# Fitting a helical minibinder to a PadR-family regulator

A binder for this site must cover aromatic side chains while accommodating the charged and polar groups around them, which are costly to strip of water. The target is a PadR N-terminal domain-containing transcription regulator from Ignavibacteria, and the binder has 92 residues. All structures and outcomes are computed, with no experimental confirmation.

Target sequence: MKFLSRKEELILLTIWKLKNNAYGVTIREQIADSTGKYWSIGAVYDVLDRLVSKGYLYAESSQPTAERGGKSKRFYFLTKKGHNLLLEIKSLEESMWADLPSPLLKKS

Starting binder: HGPEEEQEEIERKLRDQIDNVEMLIMVFKLYAKGDLDLQKLGVEFLEKNYRRLQRMKKDANPENRAKAEKAMRDIEAFVAELRAGIAALEAQ

Computed backbone of the complex, before any changes:
């Protein structure tokens, strides 16, 4: 099984949350909404490019329309490989969480 | 890399492209109904992928060529559905 960096995993999950209607700005906004962390747009594109290179995403560019502010947008979609990797990671994490001993700290 | 490795890369890229088409169709089937912009986007992306499959299948073995042709037929059918949906929404 291949491992992703935390940033790579977050980006894949974010694209899935966005129902594959995802481009740089909406991805950055969703990350901020989900985690409270504000990424630069350059950092978002760096991770997206790595995930495309690894075969976990593919990209399509749309033609400009008035509804999209007259600018072409580069949309990102999970590949089957990316989707299946997330499911494998989820399954592993569920297994690792399942047998944890009692927490060391009590909530006040 | 030898001719055998080059051919395997061609076949792998075609299988990946077929898988990408299946994912695109599923995504747009799930989310584009009633959304004019998404239906138009679906047509644009699926037509691009039809042309990619048309080019890529020429170099493929017969089994993968047949799979590509099925994917191309699936694109044709779903694009017709999207275009009908677009026409209905524009008539409102």
């Amino acid at each position: 099984m291949k491992f992703l960096s935390r940033k790579e995993e977050l980006i894949l999950l974010t694209i899935w949350k966005l129902k594959n209607n995802a481009y740089g700005v909406t991805i950055r906004e969703q990350i901020a909404d989900s985690t409270g962390k504000y990424w630069s747009i350059g950092a978002v594109y760096d991770v997206l490019d790595r995930l495309v290179s690894k075969g976990y995403l593919y990209a399509e560019s749309s033609q400009p329309t008035a509804e999209r502010g007259g600018k072409s947008k580069r949309f990102y979609f999970l590949t089957k490989k990316g989707h299946n990797l997330l499911l494998e990671i989820k399954s592993l994490e569920e297994s690792m969480w399942a047998d944890l001993p009692s927490p060391l700290l009590k909530k006040s | 890399h030898g001719p055998e490795e080059e051919q395997e890369e061609i076949e792998r890229k075609l299988r990946d492209q077929i898988d990408n088409v299946e994912m695109l169709i599923m995504v747009f089937k799930l989310y584009a109904k009633g959304d004019l912009d998404l239906q138009k986007l679906g047509v644009e992306f699926l037509e691009k992928n039809y042309r990619r499959l048309q080019r890529m299948k020429k170099d493929a073995n017969p089994e993968n060529r047949a799979k590509a042709e099925k994917a191309m037929r699936d694109i044709e059918a779903f694009v017709a559905e999207l275009r009908a949906g677009i026409a209905a929404l524009e008539a409102q």

The target's strands present Y58, E60, S61, F75 and F77, flanked by loop residues K19, N20, S62 and Q63 and by K80 on a helix. The binder meets them with its first two helices. Each mutant is compared with the parent sequence, the best design so far. Changes always refer to binder residues.

## 1. F28Y/D59S/R83K

F28, in helix 1, rests against target F77, while D59 and R83 have no lasting target contacts. The mutant is predicted to bind more tightly and becomes the parent sequence. Y28 keeps F77 and also reaches target N20. A hydroxyl may suit this polar edge, although the mutant does not separate the three changes.

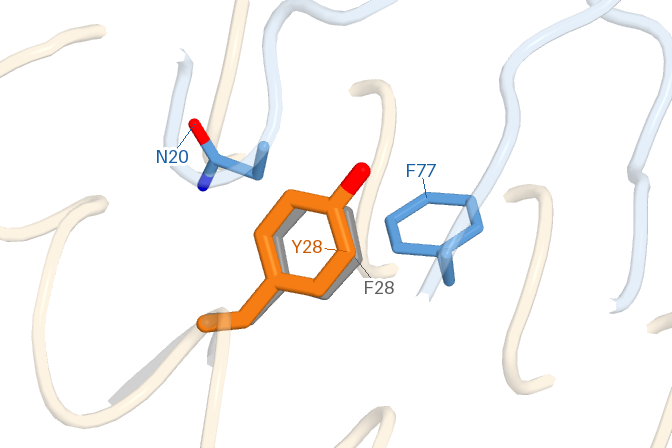
F28Y beside target N20 and F77, with the old side chain gray, the new one orange and target residues blue. Here and below, any dashes link polar atoms that lie close in one sampled model; the text goes by what most predictions agree on, which may be fewer bonds.

## 2. Y31I/A32Q

Y31, in helix 1, lies against target K19, and loop residue A32 makes no persistent contact. Grafting on these changes loosens the modelled grip, so they are dropped. I31 loses K19 and only grazes target N20, while Q32 finds no partner. Isoleucine may be too short, but either change could be responsible.

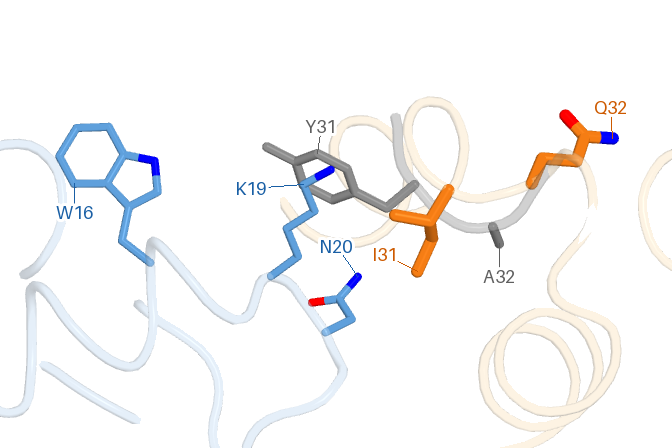
Y31I/A32Q near target W16, K19 and N20.

## 3. A32I

The same loop alanine now changes alone. The outcome is a predicted loss of binding, and A32 stays. I32 also misses the target, yet binder N20 loses its backbone hydrogen bond to target Y58, and binder E22 its salt bridge to target K80. A branched residue may disturb the loop and shift helix 1.

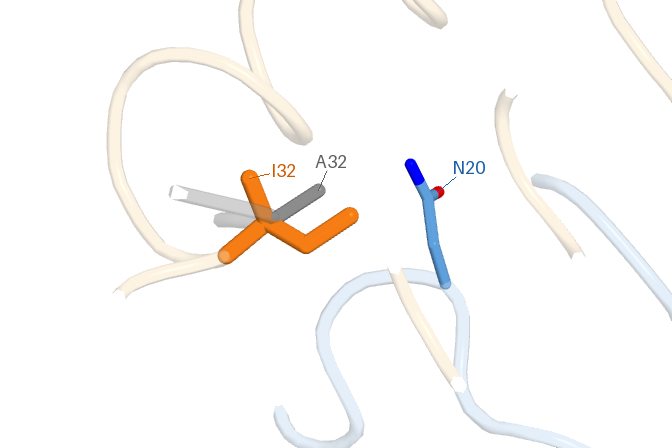
A32I near target N20.

## 4. G2S/E44Y

G2 sits in a loop outside the interface. E44, in helix 2, touches target S62 and Q63 and hydrogen-bonds to the Q63 backbone. In silico, this pair should raise affinity, and both changes enter the parent sequence.

Y44 retains both neighbors and bonds to the target S61 backbone instead. Elsewhere, binder V27 gains target K19, while binder N20 and L24 lose interactions with target Y58. Since S2 makes no steady contact, the broad tyrosine ring is the likelier contributor, though it is not tested alone.

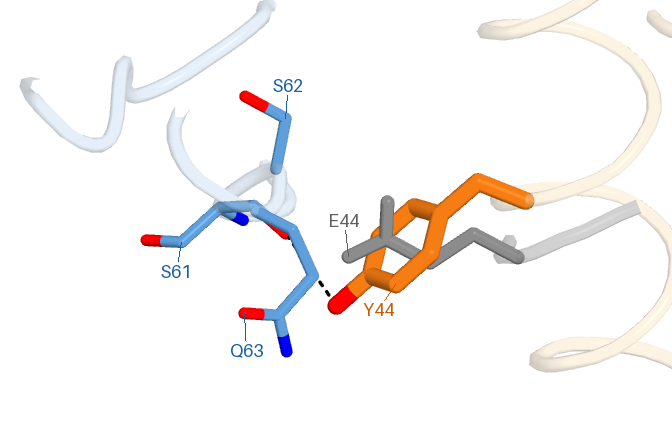
E44Y with target S61, S62 and Q63.

## 5. L24N/F45N

L24, in helix 1, touches target F77. F45, in helix 2, spans target E60, S61, S62, F75 and F77. Predicted binding declines steeply, and the mutant is discarded. No reliable binding geometry emerges, plausibly because small polar amides cannot replace hydrophobic cover over the target's rings.

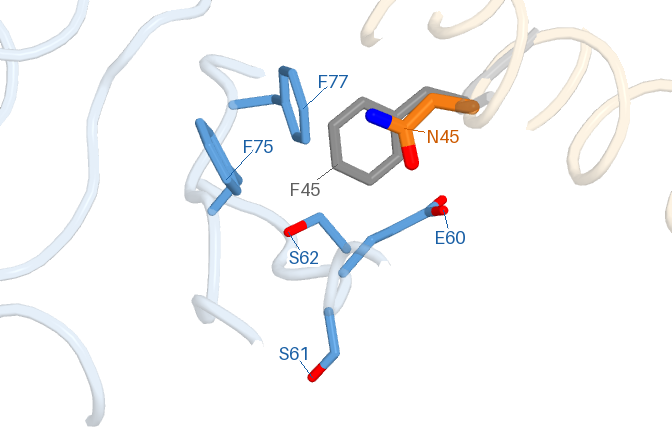
F45N overlaid on the parent's pose, with target E60, S61, S62, F75 and F77.

## 6. D19P/L38T/L41I

D19, in helix 1, forms a salt bridge with target K80. In helix 2, L38 skims target K19, N20 and N21, and L41 contacts target F75. The mutant is predicted to be a much looser binder and is set aside. Its placement is uncertain. Proline removes the charge, and both proline and β-branched residues are unfavorable in helices, so all three changes are suspects.

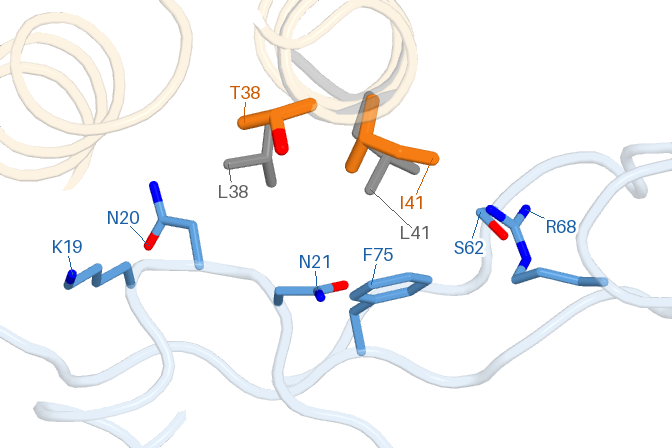
L38T/L41I overlaid on the parent's pose, near target K19, N20, N21, S62 and F75.

## 7. Y44Q/F45L/N49K

These helix 2 residues face the target's S62 loop and adjoining strands, with N49 hydrogen-bonded to target E60. Introducing the changes greatly weakens the predicted grip, and none is kept. The complex cannot be modelled with confidence. Losing two rings may outweigh any attraction between the new lysine and E60.

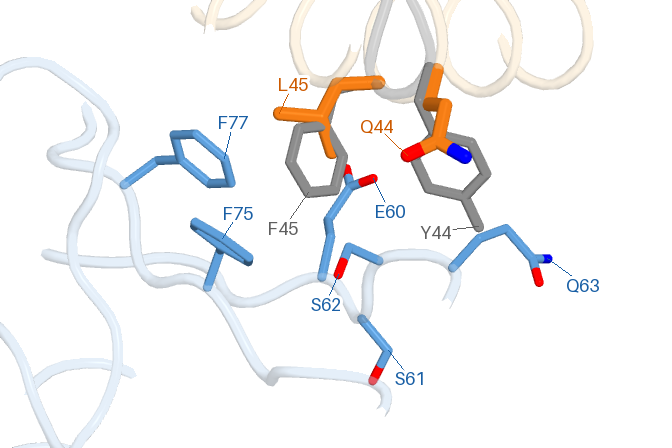
Y44Q/F45L overlaid on the parent's pose, with target E60, S61, S62, Q63, F75 and F77.

## 8. L24A/V27H/L41S

L24 contacts target F77, V27 target K19 and N20, and L41 target F75. The result is a computed loss of binding, so the parent sequence stands. A24 and H27 make only glancing contacts, and S41 makes no steady one. Binder K48 trades its bond to the target S61 backbone for a salt bridge with target E60. Reduced hydrophobic packing probably explains the loss.

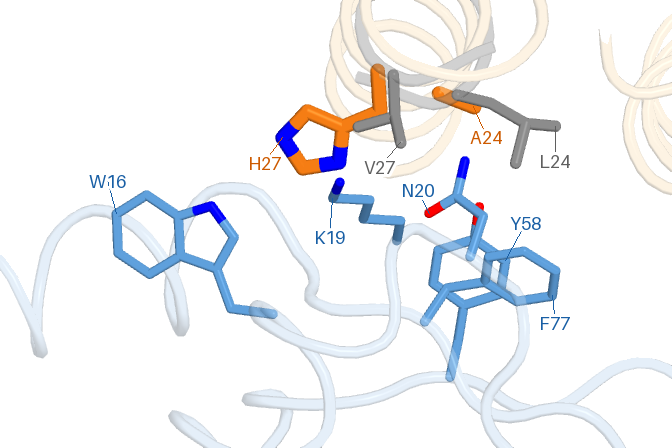
L24A/V27H near target K19, N20, Y58 and F77.

## 9. L38D

L38 lies at the margin, brushing target K19, N20 and N21. In silico, aspartate should lower affinity sharply, and it is rejected. No dependable pose is found. Despite the nearby lysine, a short carboxylate may lose water without reaching a partner.

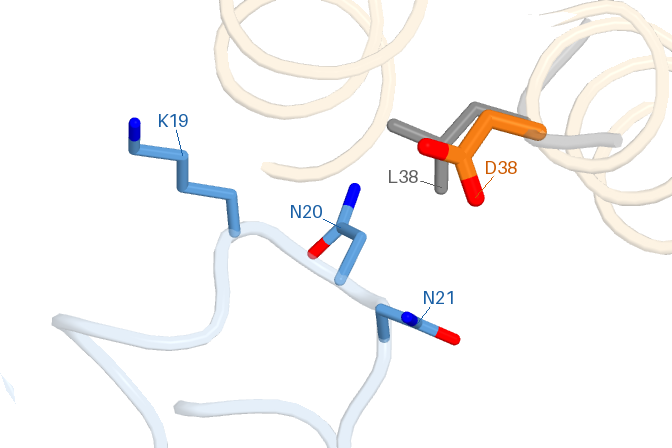
L38D overlaid on the parent's pose, beside target K19, N20 and N21.

## 10. M23F/L38F/L41F

M23, in helix 1, touches target H83, while L38 borders the target's N20 loop and L41 meets target F75. Predicted binding falls steeply, and the parent sequence is retained. F23 spreads across target L78, T79, K80 and H83, and F38 meets target K19 and N20. However, F41 leaves F75, and binder D19 loses its salt bridge. The bulky rings may displace better interactions.

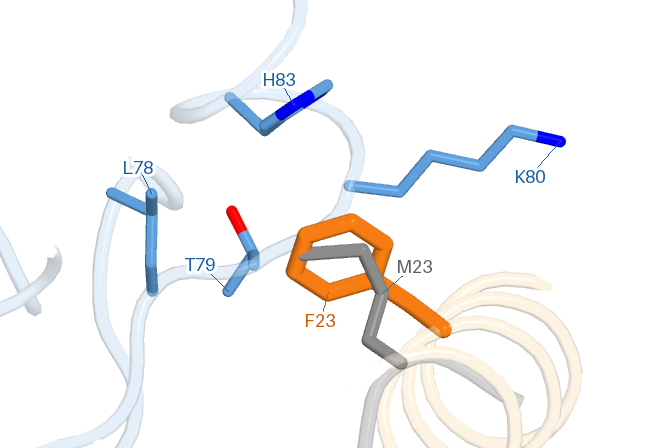
M23F with target L78, T79, K80 and H83.

## 11. Y31F

This change removes only the hydroxyl from the ring lying against target K19. The mutant is predicted to bind far more loosely and is not kept. It has no trustworthy docked structure. The hydroxyl may suit the lysine's polar surroundings, but the parent shows no hydrogen bond to the target that would explain the effect.

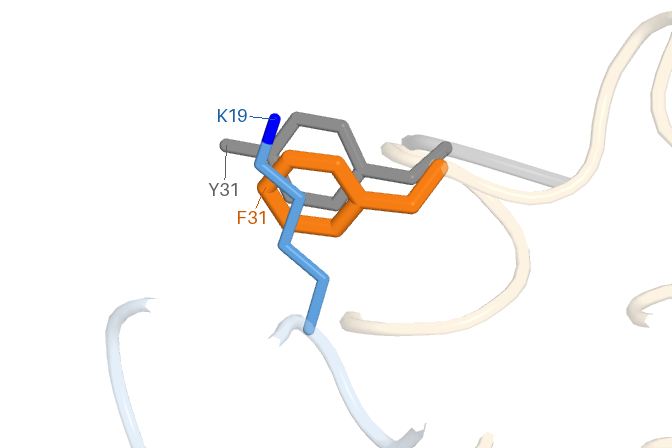
Y31F overlaid on the parent's pose, beside target K19.

## 12. F45W

F45 lies between the target's E60–S62 segment and its F75/F77 pair. Substituting tryptophan loosens the modelled grip, so phenylalanine stays. W45 keeps most neighbors but loses target S61, and binder N49 no longer bonds to target E60. The larger ring probably fits this space less well.

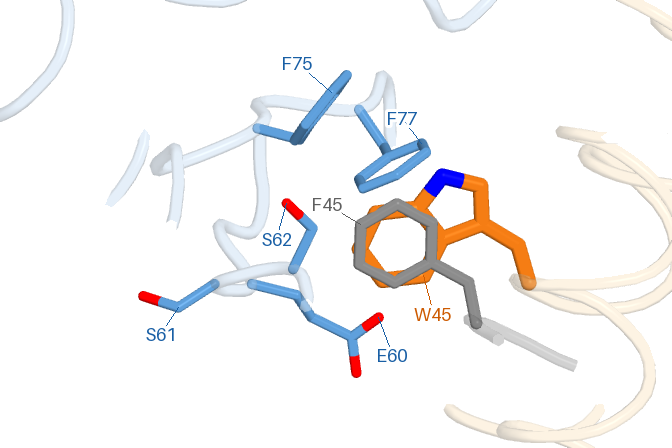
F45W with target E60, S61, S62, F75 and F77.

## 13. M23Y

M23, which rests on target H83, now changes alone. The outcome is a large predicted loss, and methionine remains. Y23 contacts target L78, K80 and H83 and even hydrogen-bonds to H83, so the contacts do not explain the result. Together with mutant 10, it suggests that a rigid ring is less suitable here than a flexible chain.

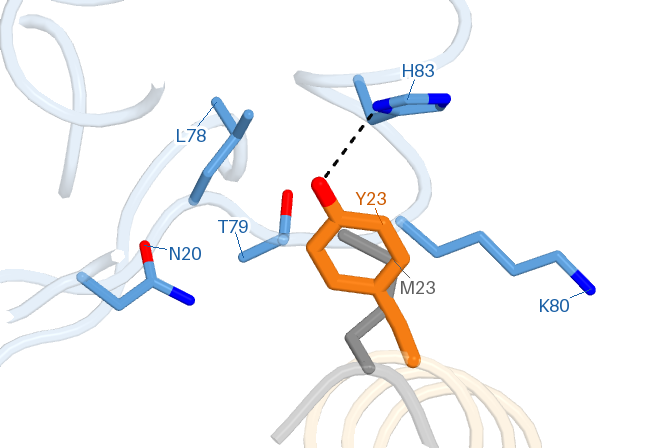
M23Y with target N20, L78, T79, K80 and H83.

## 14. D37H/F45Q

D37, in helix 2, has no steady target partner, whereas F45 covers target F75 and F77. In silico, the pair should greatly reduce affinity, and it is discarded. No credible pose remains. Loss of the ring is the likelier cause, consistent with mutants 5 and 7, although each includes other changes.

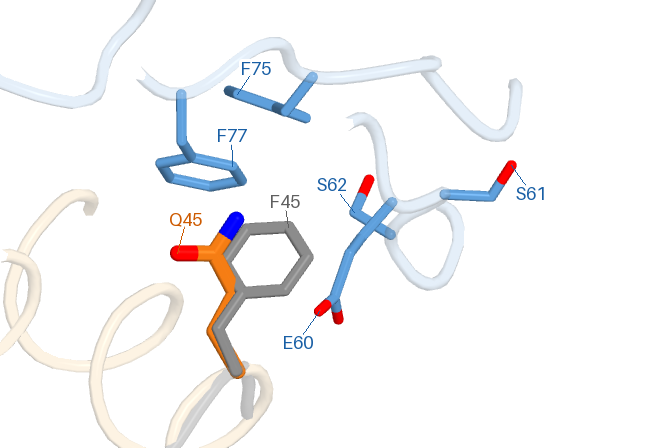
F45Q overlaid on the parent's pose, with target E60, S61, S62, F75 and F77.

## 15. E22Y/Y31K/Y44H

E22, in helix 1, grazes target K80, Y31 meets target K19, and Y44 lines the target's S61–Q63 segment. Computed binding declines sharply, leaving the parent sequence in place. The binder's position is unresolved. Placing K31 beside target K19 could cause repulsion, but the other changes may also contribute.

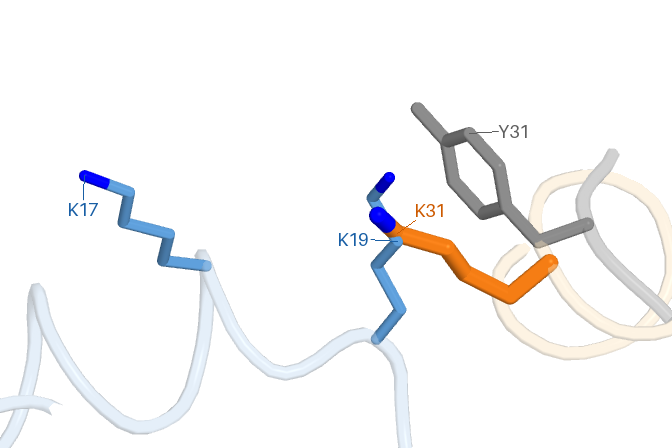
Y31K overlaid on the parent's pose, near target K17 and K19.

## 16. Y28F

Y28 lies against target N20, and this change restores the starting residue. The mutant is predicted to be a far looser binder, so tyrosine stays. No convincing pose is obtained. This isolates the hydroxyl's importance in the parent sequence and suggests that F28Y contributed to the gain in mutant 1.

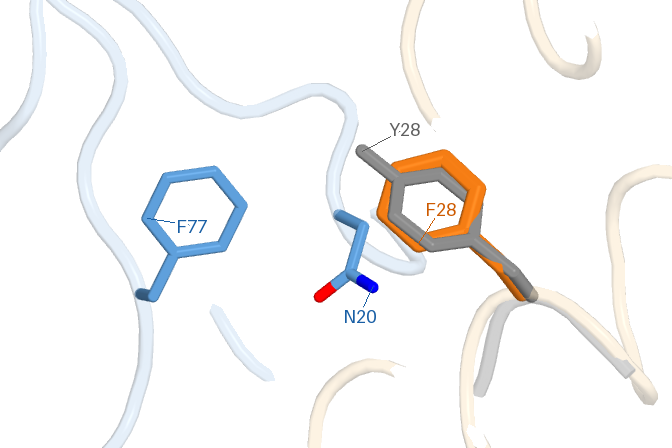
Y28F overlaid on the parent's pose, with target N20 and F77.

## 17. L38Q

L38 makes only light contact with target K19, N20 and N21. Grafting in glutamine improves the predicted grip, and the change is carried forward. Q38 hydrogen-bonds to target N20. Binder N20 and L24 also form backbone hydrogen bonds with target Y58, and binder E22 settles against target K80. Neutral and longer than aspartate, glutamine probably reaches a polar partner without the cost of burying a charge.

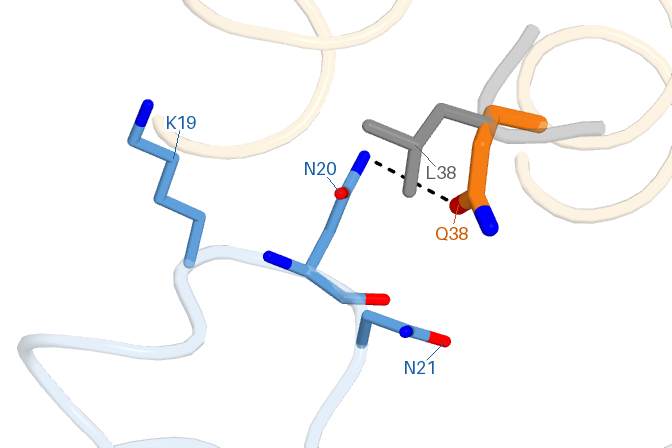
L38Q beside target K19, N20 and N21.

## What the target wants

The best design is mutant 17, which carries G2S/F28Y/L38Q/E44Y/D59S/R83K. It is predicted to bind far better than the starting binder, with a confidently modelled interface.

Final binder: HSPEEEQEEIERKLRDQIDNVEMLIMVYKLYAKGDLDQQKLGVYFLEKNYRRLQRMKKSANPENRAKAEKAMRDIEAFVAELKAGIAALEAQ

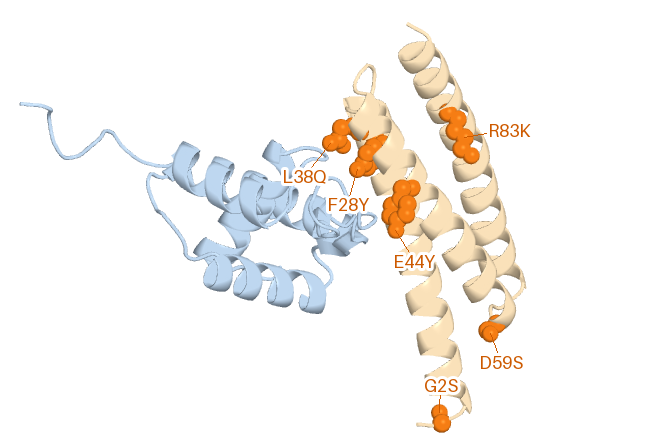
The final complex, with the target pale blue, the binder pale orange and side chains that differ from the start as orange spheres.

The predictions favor a hydrophobic center, with binder F45, L24 and L41 covering target F75, F77 and Y58. Around it they favor side chains that combine packing with polarity: binder Y28 and Q38 at target N20, Y31 at target K19, and Y44 along target S62 and Q63. Flexible M23 suits the target's T79–K80 edge.

The modelled rim adds complementary polar groups. Binder D19 and E22 pair with target K80, binder K48, N49 and R52 engage target E60, and binder N20 bonds to target Y58.

The predictions argue against removing either hydroxyl at binder positions 28 and 31, and against a ring at 23, isoleucine at 32, aspartate at 38 or tryptophan at 45. Smaller or polar replacements in the center also fare poorly, although they are tested only in combination.